# Mutating an antibody against Kingella arsenate reductase

The target is arsenate reductase from Kingella, whose residues are written without a prefix: MMILYHNPQCSKSRQALQWLQENGFNPHIRLYLREPLSANEIQEIAQKLGIPSLRDMMRTQDAAYQEQNLAQASEETLQAALLANAKLLERPILLTQHKAAIGRPLDNIIALVQAA

The starting antibody Fv has heavy (H:) and light (L:) chains, each numbered sequentially: VH: EVKLHQSGAELVNPGASVKISCKAPGYTFTDDEMEWVKQRPGHGLEWIGEIDPEDGATNYNEKFKDKATFTADTSSNTAYMQLSSLTSDDSAVYYCAKFSSGYWGQGTTVTVSS VL: DIELTQSPSSMYASLGERVTITCKASQDINGILNWFQQKPGKSPKTLIYHATNLADGVPSRFSGSGSGQDYSLIISSLEFEDMGIYYCLQNYLLPLTFGGGTKLELK

In silico complex, binder last:
């Protein structure tokens, strides 16, 4: 099981998909901006990333993140923000059966697939 | 209506360089990549490449990697494309675009004199 | 590189007709395809993104469909203002590539 949380308009997300395909992987492509995230997906991504806060999988430089004052927000508020606005999700994210990686840099994704 | 504003038409000699600017609204400049597109009569649209304004990372179409150089200046919300060693094949209309927002510049005509 | 083949290269149609323009990719592009319209002397305008999603401000007579390698742009009832050239673009893999265009003219 291999799922790429992908934004086709993002150069780094495209680079990750390109690398995966060139190296013989065929991930399921999750277009999270077309079909927004569920609460279960958000929690699964966070758990597989092994992060202490949803903040670590968010685009903290995004205007919406700053305007909503999410740097000081509770985890409940962060989850609500991601549910309401999927563009706040950092991308790309590769999800496997047990682990995930944010492809910033791409090396994180490379390391994930090589350890599998 | 918000759209991308490009610099004006250029008439240049063969072998010269030109630098085309593309100014975006500040609230959208770093949201997604700036794309650059070439259009010649009879050749349709060609993707030249892109730049991520947030960190300056680029992807070039191999066809244009020795022709085009992209930069971005977040303080002025402006992206630039420099075309070097111009020949008649470089005479075209050049567009900047942000595909996710659907914004396109008005185009910049470059004419390389014969 | 992923090649996009548009059909037809040009066509004539009457006002009120249903128009279908196709874009065939040389490989599966997972629905990651956009449609643009370019009127004479103007810059391109985004019509459809992600194969089926109508861009803001685009009339509802435009729609997109398709999956895998085969995609279509549909104008349900042609209007005079719809004359121009239509392009598909894949942004699935680098380099990004456009179709060759379809010129739509009034009969």
């Amino acid at each position: 099981m291999m799922i790429l949380y992908h934004n086709p308009q993002c150069s780094k997300s495209r680079q990750a998909l390109q690398w995966l395909q060139e190296n013989g992987f065929n991930p399921h492509i999750r277009l999270y901006l077309r079909e927004p995230l569920s609460a279960n997906e958000i929690q699964e991504i966070a758990q597989k990333l092994g992060i202490p806060s949803l903040r670590d999988m968010m685009r903290t430089q995004d205007a919406a993140y700053q305007e909503q004052n999410l740097a000081q927000a509770s985890e409940e508020t962060l989850q609500a923000a991601l549910l309401a606005n999927a563009k706040l999700l950092e991308r790309p994210i590769l999800l496997t059966q047990h682990k995930a990686a944010i492809g910033r840099p791409l090396d994180n994704i490379i390391a994930l697939v090589q350890a599998a | 209506e918000v759209k991308l504003h490009q610099s004006g038409a250029e008439l240049v000699n063969p072998g010269a360089s030109v630098k085309i600017s593309c100014k975006a609204p500040g609230y959208t400049f770093t949201d997604d990549e700036m794309e650059w597109v070439k259009q010649r009569p009879g050749h349709g649209l060609e993707w030249i490449g892109e730049i991520d304004p947030e960190d300056g990372a680029t992807n070039y179409n191999e066809k244009f990697k020795d022709k085009a150089t992209f930069t971005a200046d977040t303080s002025s919300n402006t992206a630039y494309m420099q075309l070097s060693s111009l020949t008649s094949d470089d005479s075209a209309v050049y567009y900047c675009a942000k595909f996710s927002s659907g914004y396109w510049g008005q185009g910049t005509t470059v004419t390389v004199s014969s | 590189d992923i090649e996009l083949t548009q059909s037809p290269s040009s066509m004539y149609a009457s006002l009120g007709e249903r128009v279908t323009i196709t874009c065939k990719a040389s490989q599966d592009i997972n629905g990651i395809l956009n449609w643009f319209q370019q009127k004479p002397g103007k810059s391109p305008k985004t019509l459809i993104y992600h194969a089926t999603n109508l861009a803001d401000g685009v009339p509802s007579r435009f729609s997109g469909s398709g999956s895998g390698q085969d995609y279509s742009l549909i104008i349900s009832s042609l209007e005079f203002e719809d004359m121009g050239i239509y392009y598909c673009l894949q942004n699935y893999l680098l380099p990004l590539t456009f179709g060759g265009g379809t010129k739509l003219e009034l009969k």

All structures and binding outcomes here are computed predictions, and none has been measured.

## L:N30->I/L:N91->L

Q: L:N30 grazes I29, and L:N91 rests against P8. What if both become hydrophobic?

A: Predicted affinity hardly moves. L:I30 packs on I29 and L:L91 on P8 and Q9, but L:L93 and L:L94 lose contacts with the helix carrying L17 and Q18. Gains and losses may cancel.

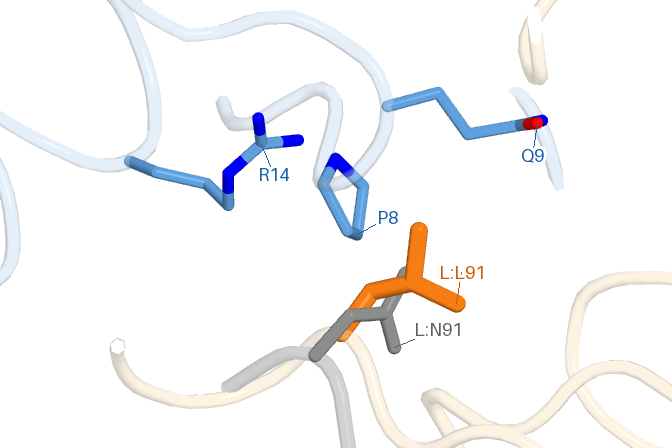
L:N91->L beside P8, Q9 and R14, with the old side chain gray, the new one orange and target residues blue. In every panel, a dashed line is a polar contact in that particular model; the description keeps to bonds found in a majority of the models.

## L:L93->V/L:L96->P

Q: In CDR-L3, L:L93 lies against L17, Q18 and Q21, and L:L96 against R14. Can valine and proline stand in?

A: The mutant is predicted to bind worse. It cannot be placed reliably on the target. Valine's shorter reach or proline's rigid backbone could be responsible.

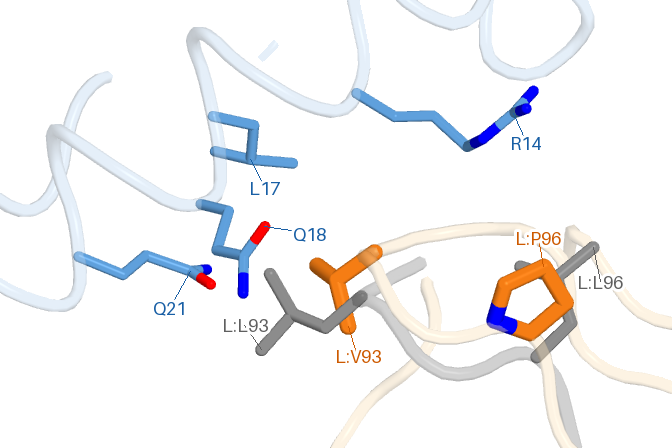
L:L93->V/L:L96->P with R14, L17, Q18 and Q21.

## H:E35->I/H:F99->L

Q: H:E35 forms a salt bridge with R14, while H:F99 brushes Q9. What do isoleucine and leucine bring?

A: Binding is predicted to stay about the same. H:I35 has no lasting target contact, while H:L99 packs on Q9 and hydrogen-bonds to it through the backbone. That may offset the lost bridge, or the bridge may matter little.

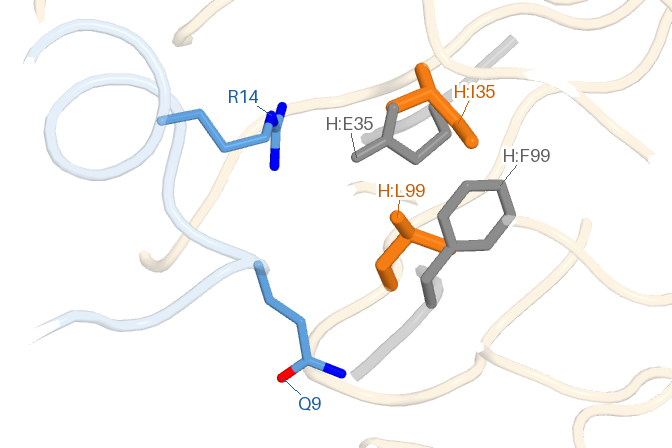
H:E35->I/H:F99->L with Q9 and R14.

## L:I32->V

Q: L:I32 in CDR-L1 sits against P8 and L31. Does removing one carbon matter?

A: The mutation is predicted to weaken binding. No dependable binding geometry emerges, so the reason is uncertain, but this nonpolar patch may need isoleucine's full length.

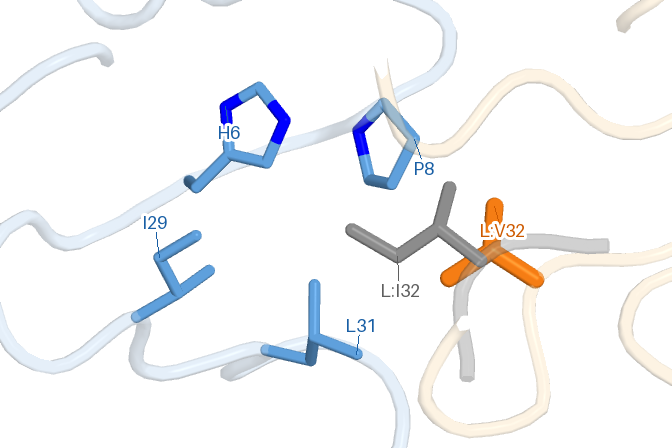
L:I32->V with H6, P8, I29 and L31.

## L:N53->Y

Q: L:N53 in CDR-L2 only just reaches R34. What happens with tyrosine?

A: Predicted affinity increases, and this mutant becomes the parent sequence. L:Y53 packs on R34, L:H50 gains a hydrogen bond to that arginine, and H:D31 gains a salt bridge with K87. An aromatic face suits arginine's flat, charged end and probably helps hold it in place.

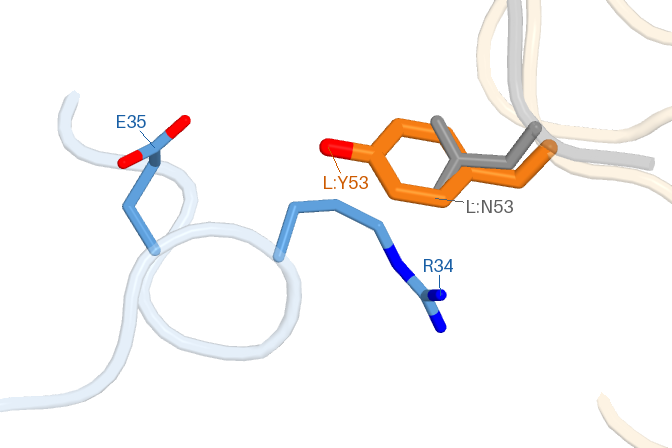
L:N53->Y with R34 and E35.

## L:N30->E

Q: In the new parent sequence, L:N30 packs on I29. How does glutamate fare there?

A: No real change in affinity is predicted. L:E30 merely skims N26 and I29, neither of which offers an opposite charge.

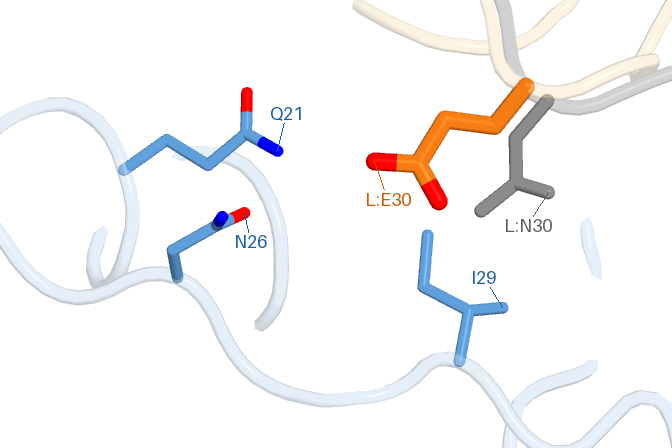
L:N30->E with Q21, N26 and I29.

## H:E50->L

Q: H:E50 in CDR-H2 makes a salt bridge with R14. What if leucine takes its place?

A: The mutant is predicted to bind about as well as the parent sequence. L:L96 is no longer the only leucine on R14, since H:L50 packs there too, and H:E33 adds contacts with Q9 and R14. Packing seems able to replace this charge pair.

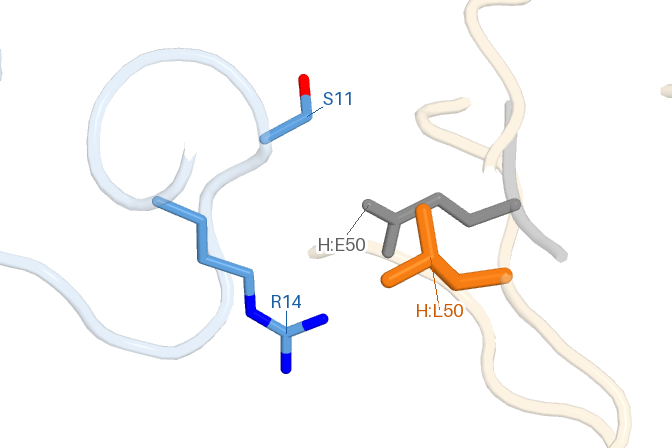
H:E50->L with S11 and R14.

## H:E50->Q/H:D52->Q

Q: H:E50 pairs with R14, and H:D52 with K12. Can neutral amides do their work?

A: The pair is predicted to destabilize the complex severely, leaving no trustworthy bound arrangement. Since H:E50 tolerates leucine, suspicion falls on losing H:D52, or both charges together, although H:D52 is never changed alone.

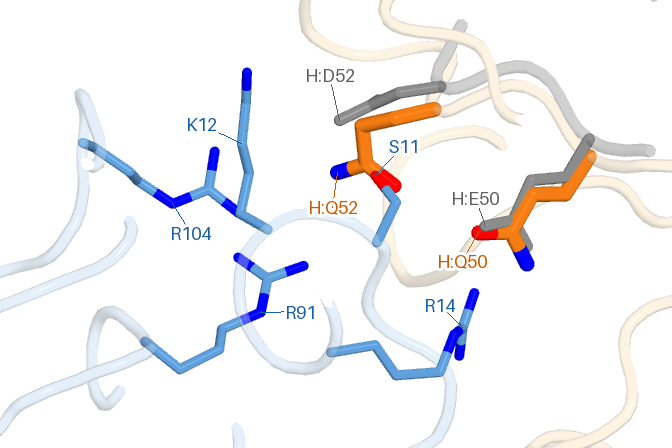
H:E50->Q/H:D52->Q with S11, K12, R14, R91 and R104.

## L:Y53->R

Q: L:Y53 lies against R34. Would arginine serve?

A: Predicted affinity decreases. L:R53 hydrogen-bonds to the backbone of L33, but the packing on R34 disappears, as does a hydrogen bond from L:H50 to R34. Losing the ring and bringing like charges together probably both cost something.

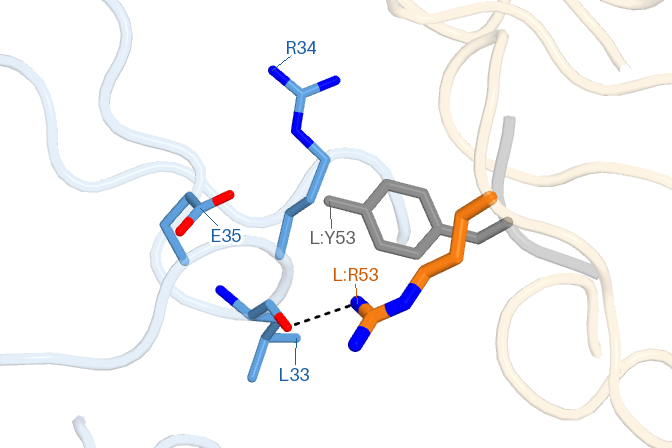
L:Y53->R with L33, R34 and E35.

## H:D31->Q

Q: H:D31 in CDR-H1 bridges to K87 and hydrogen-bonds to R59 through its backbone, but sits near the like-charged D62. What does glutamine change?

A: Predicted binding is essentially unchanged. H:Q31 touches R59, Q61, D62 and A63 only lightly. Relief from repulsion may balance the lost bonds.

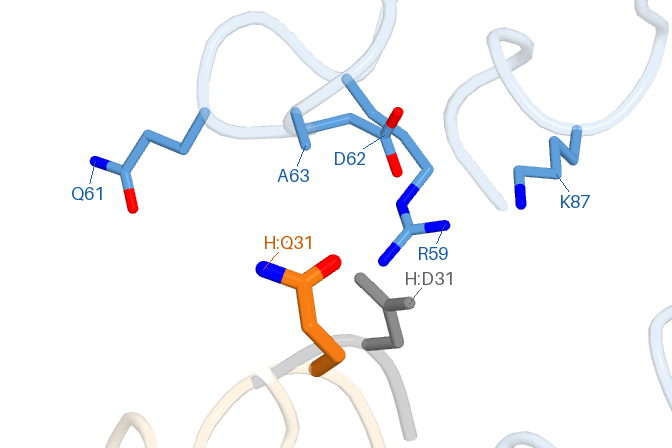
H:D31->Q with R59, Q61, D62, A63 and K87.

## L:Y49->N

Q: The framework residue L:Y49 also packs on R34. What follows from shrinking it to asparagine?

A: The complex is predicted to be about as stable as before. L:N49 scarcely reaches R34, but L:H50 and L:Y53 remain and may cover it sufficiently.

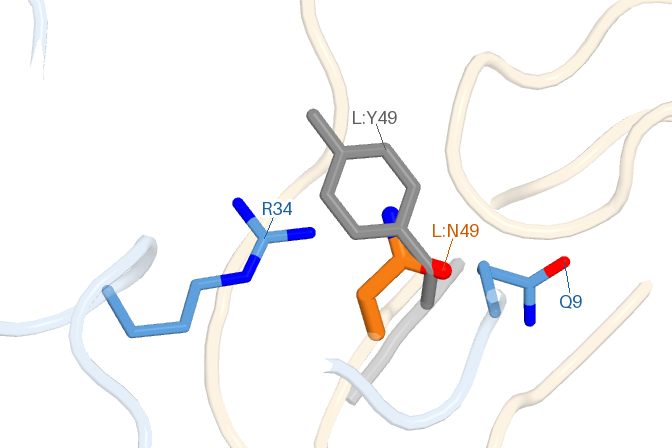
L:Y49->N with Q9 and R34.

## H:A57->T/L:N30->S

Q: H:A57 in CDR-H2 grazes K12, and L:N30 packs on I29. What if both carry hydroxyls?

A: Predicted affinity holds level. H:T57 hydrogen-bonds to K12, while L:S30 loosens its contact with I29, possibly an even trade.

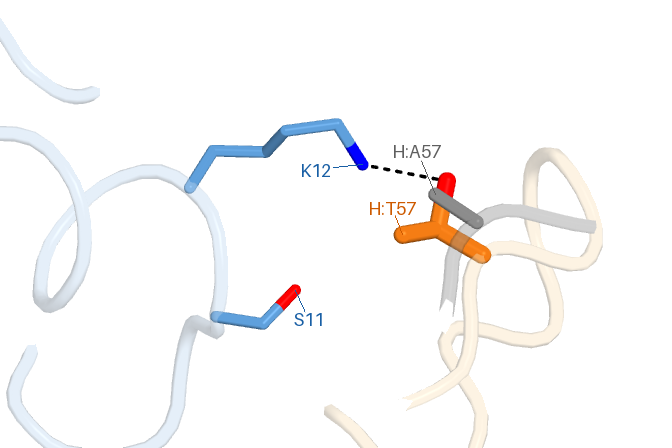
H:A57->T with S11 and K12.

## H:T30->A/L:Y92->I

Q: H:T30 brushes R59. L:Y92 packs on L17 and I29 and hydrogen-bonds to Q21. How do alanine and isoleucine compare?

A: Together they are predicted to weaken binding. H:A30 makes no steady contact, L:I92 keeps only L17, and L:H50 loses contacts with P8 and R34. Tyrosine's reach and hydroxyl look like the larger loss, though the mutations are not separated.

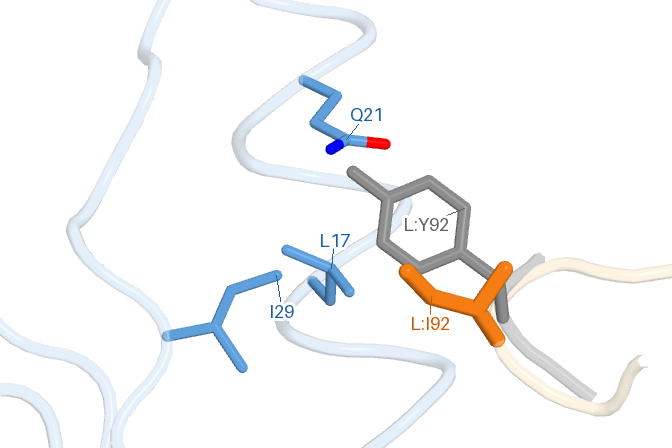
L:Y92->I with L17, Q21 and I29.

## H:E50->H/L:N91->W

Q: H:E50 bridges to R14, while L:N91 packs on P8 and hydrogen-bonds to its backbone. What do two rings do here?

A: This mutant is predicted to bind worse. H:H50 packs on S11 and R14 and hydrogen-bonds to R14, and L:W91 packs on P8 and Q9. However, L:N91's hydrogen bond, the H:D52 bridge to K12 and L:H50's packing on P8 all vanish. Both positions accept leucine in earlier mutants, so the rings may be displacing their neighbors.

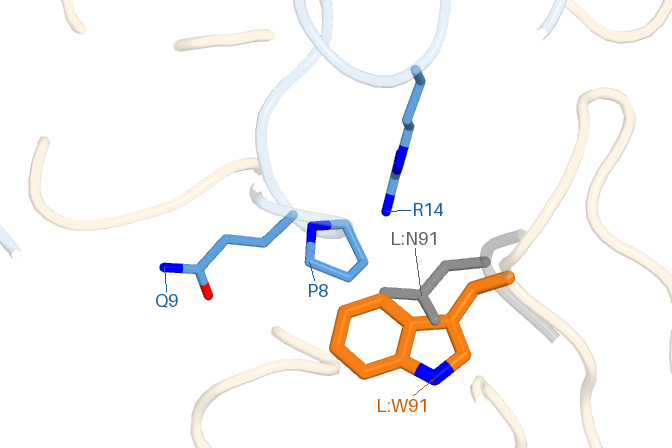
L:N91->W with P8, Q9 and R14.

## H:A57->S/H:S101->V

Q: H:A57 lightly touches K12, and H:S101 in CDR-H3 has no steady target contact. What comes of serine and valine?

A: The pair is predicted to strengthen binding, and both mutations enter the parent sequence. H:S57 hydrogen-bonds to K12, while H:V101 still makes no lasting contact. Threonine forms that bond too, in a mutant with no predicted gain, so serine cannot take sole credit. Valine might help indirectly by shaping its loop.

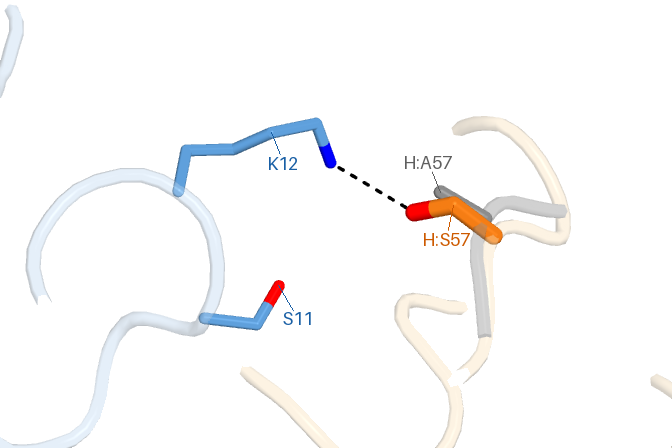
H:A57->S with S11 and K12.

## L:P95->T

Q: L:P95 in CDR-L3 makes no steady contact with the target. What does threonine do there?

A: Predicted affinity increases greatly, and the mutation is kept. L:T95 has no steady contact either, but L:L93 gains a backbone hydrogen bond to R14, and L:L94 now packs on S11 and Q15. Removing proline's constraint probably lets the loop settle against the target helix.

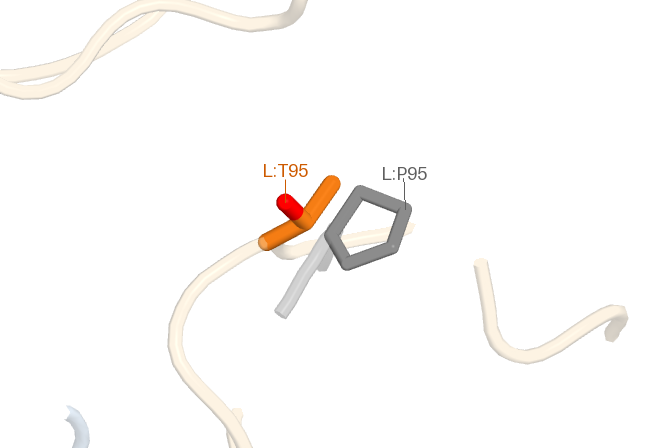
L:P95->T, with no target residue near enough to be drawn.

## What this target wants from a binder

The best design carries L:N53->Y/H:A57->S/H:S101->V/L:P95->T and is predicted to bind far better than the starting antibody, with a confidently modelled interface.

Its sequence is: VH: EVKLHQSGAELVNPGASVKISCKAPGYTFTDDEMEWVKQRPGHGLEWIGEIDPEDGSTNYNEKFKDKATFTADTSSNTAYMQLSSLTSDDSAVYYCAKFSVGYWGQGTTVTVSS VL: DIELTQSPSSMYASLGERVTITCKASQDINGILNWFQQKPGKSPKTLIYHATYLADGVPSRFSGSGSGQDYSLIISSLEFEDMGIYYCLQNYLLTLTFGGGTKLELK

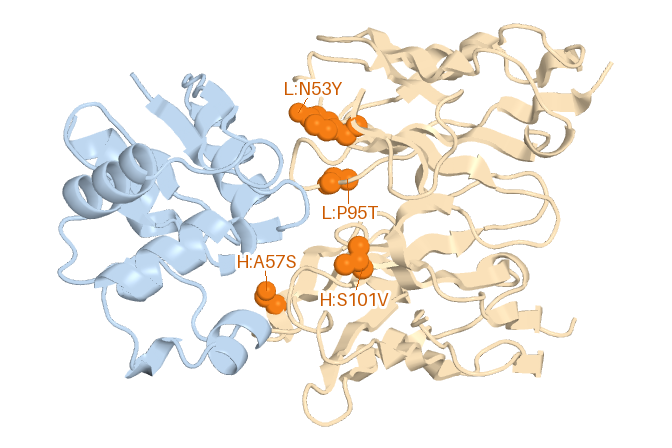
The final complex, with the target pale blue, the binder pale orange and side chains that differ from the start as orange spheres.

On the heavy chain, the predictions favor acidic and polar groups facing the target's basic residues. H:D52 and H:D55 pair with K12, joined by the hydroxyl of H:S57. H:D32 pairs with R91, and H:E33 hydrogen-bonds to S11. The charges at H:D31 and H:E50 are individually replaceable.

On the light chain, they favor well-fitted nonpolar and aromatic side chains: L:I32 on P8, L:Y53 beside L:H50 on R34, and L:Y92 across L17, Q21 and I29. L:L93, L:L94 and L:L96 line the helix from S11 to Q18, with threonine preferred to proline at the intervening L:95. L:N30 and L:Y49 are more forgiving.

The predictions argue against shortening L:I32 and against arginine at L:53. They also disfavor these pairs: amides at H:50 and H:52, rings at H:50 and L:91, valine and proline at L:93 and L:96, and alanine at H:30 with isoleucine at L:92.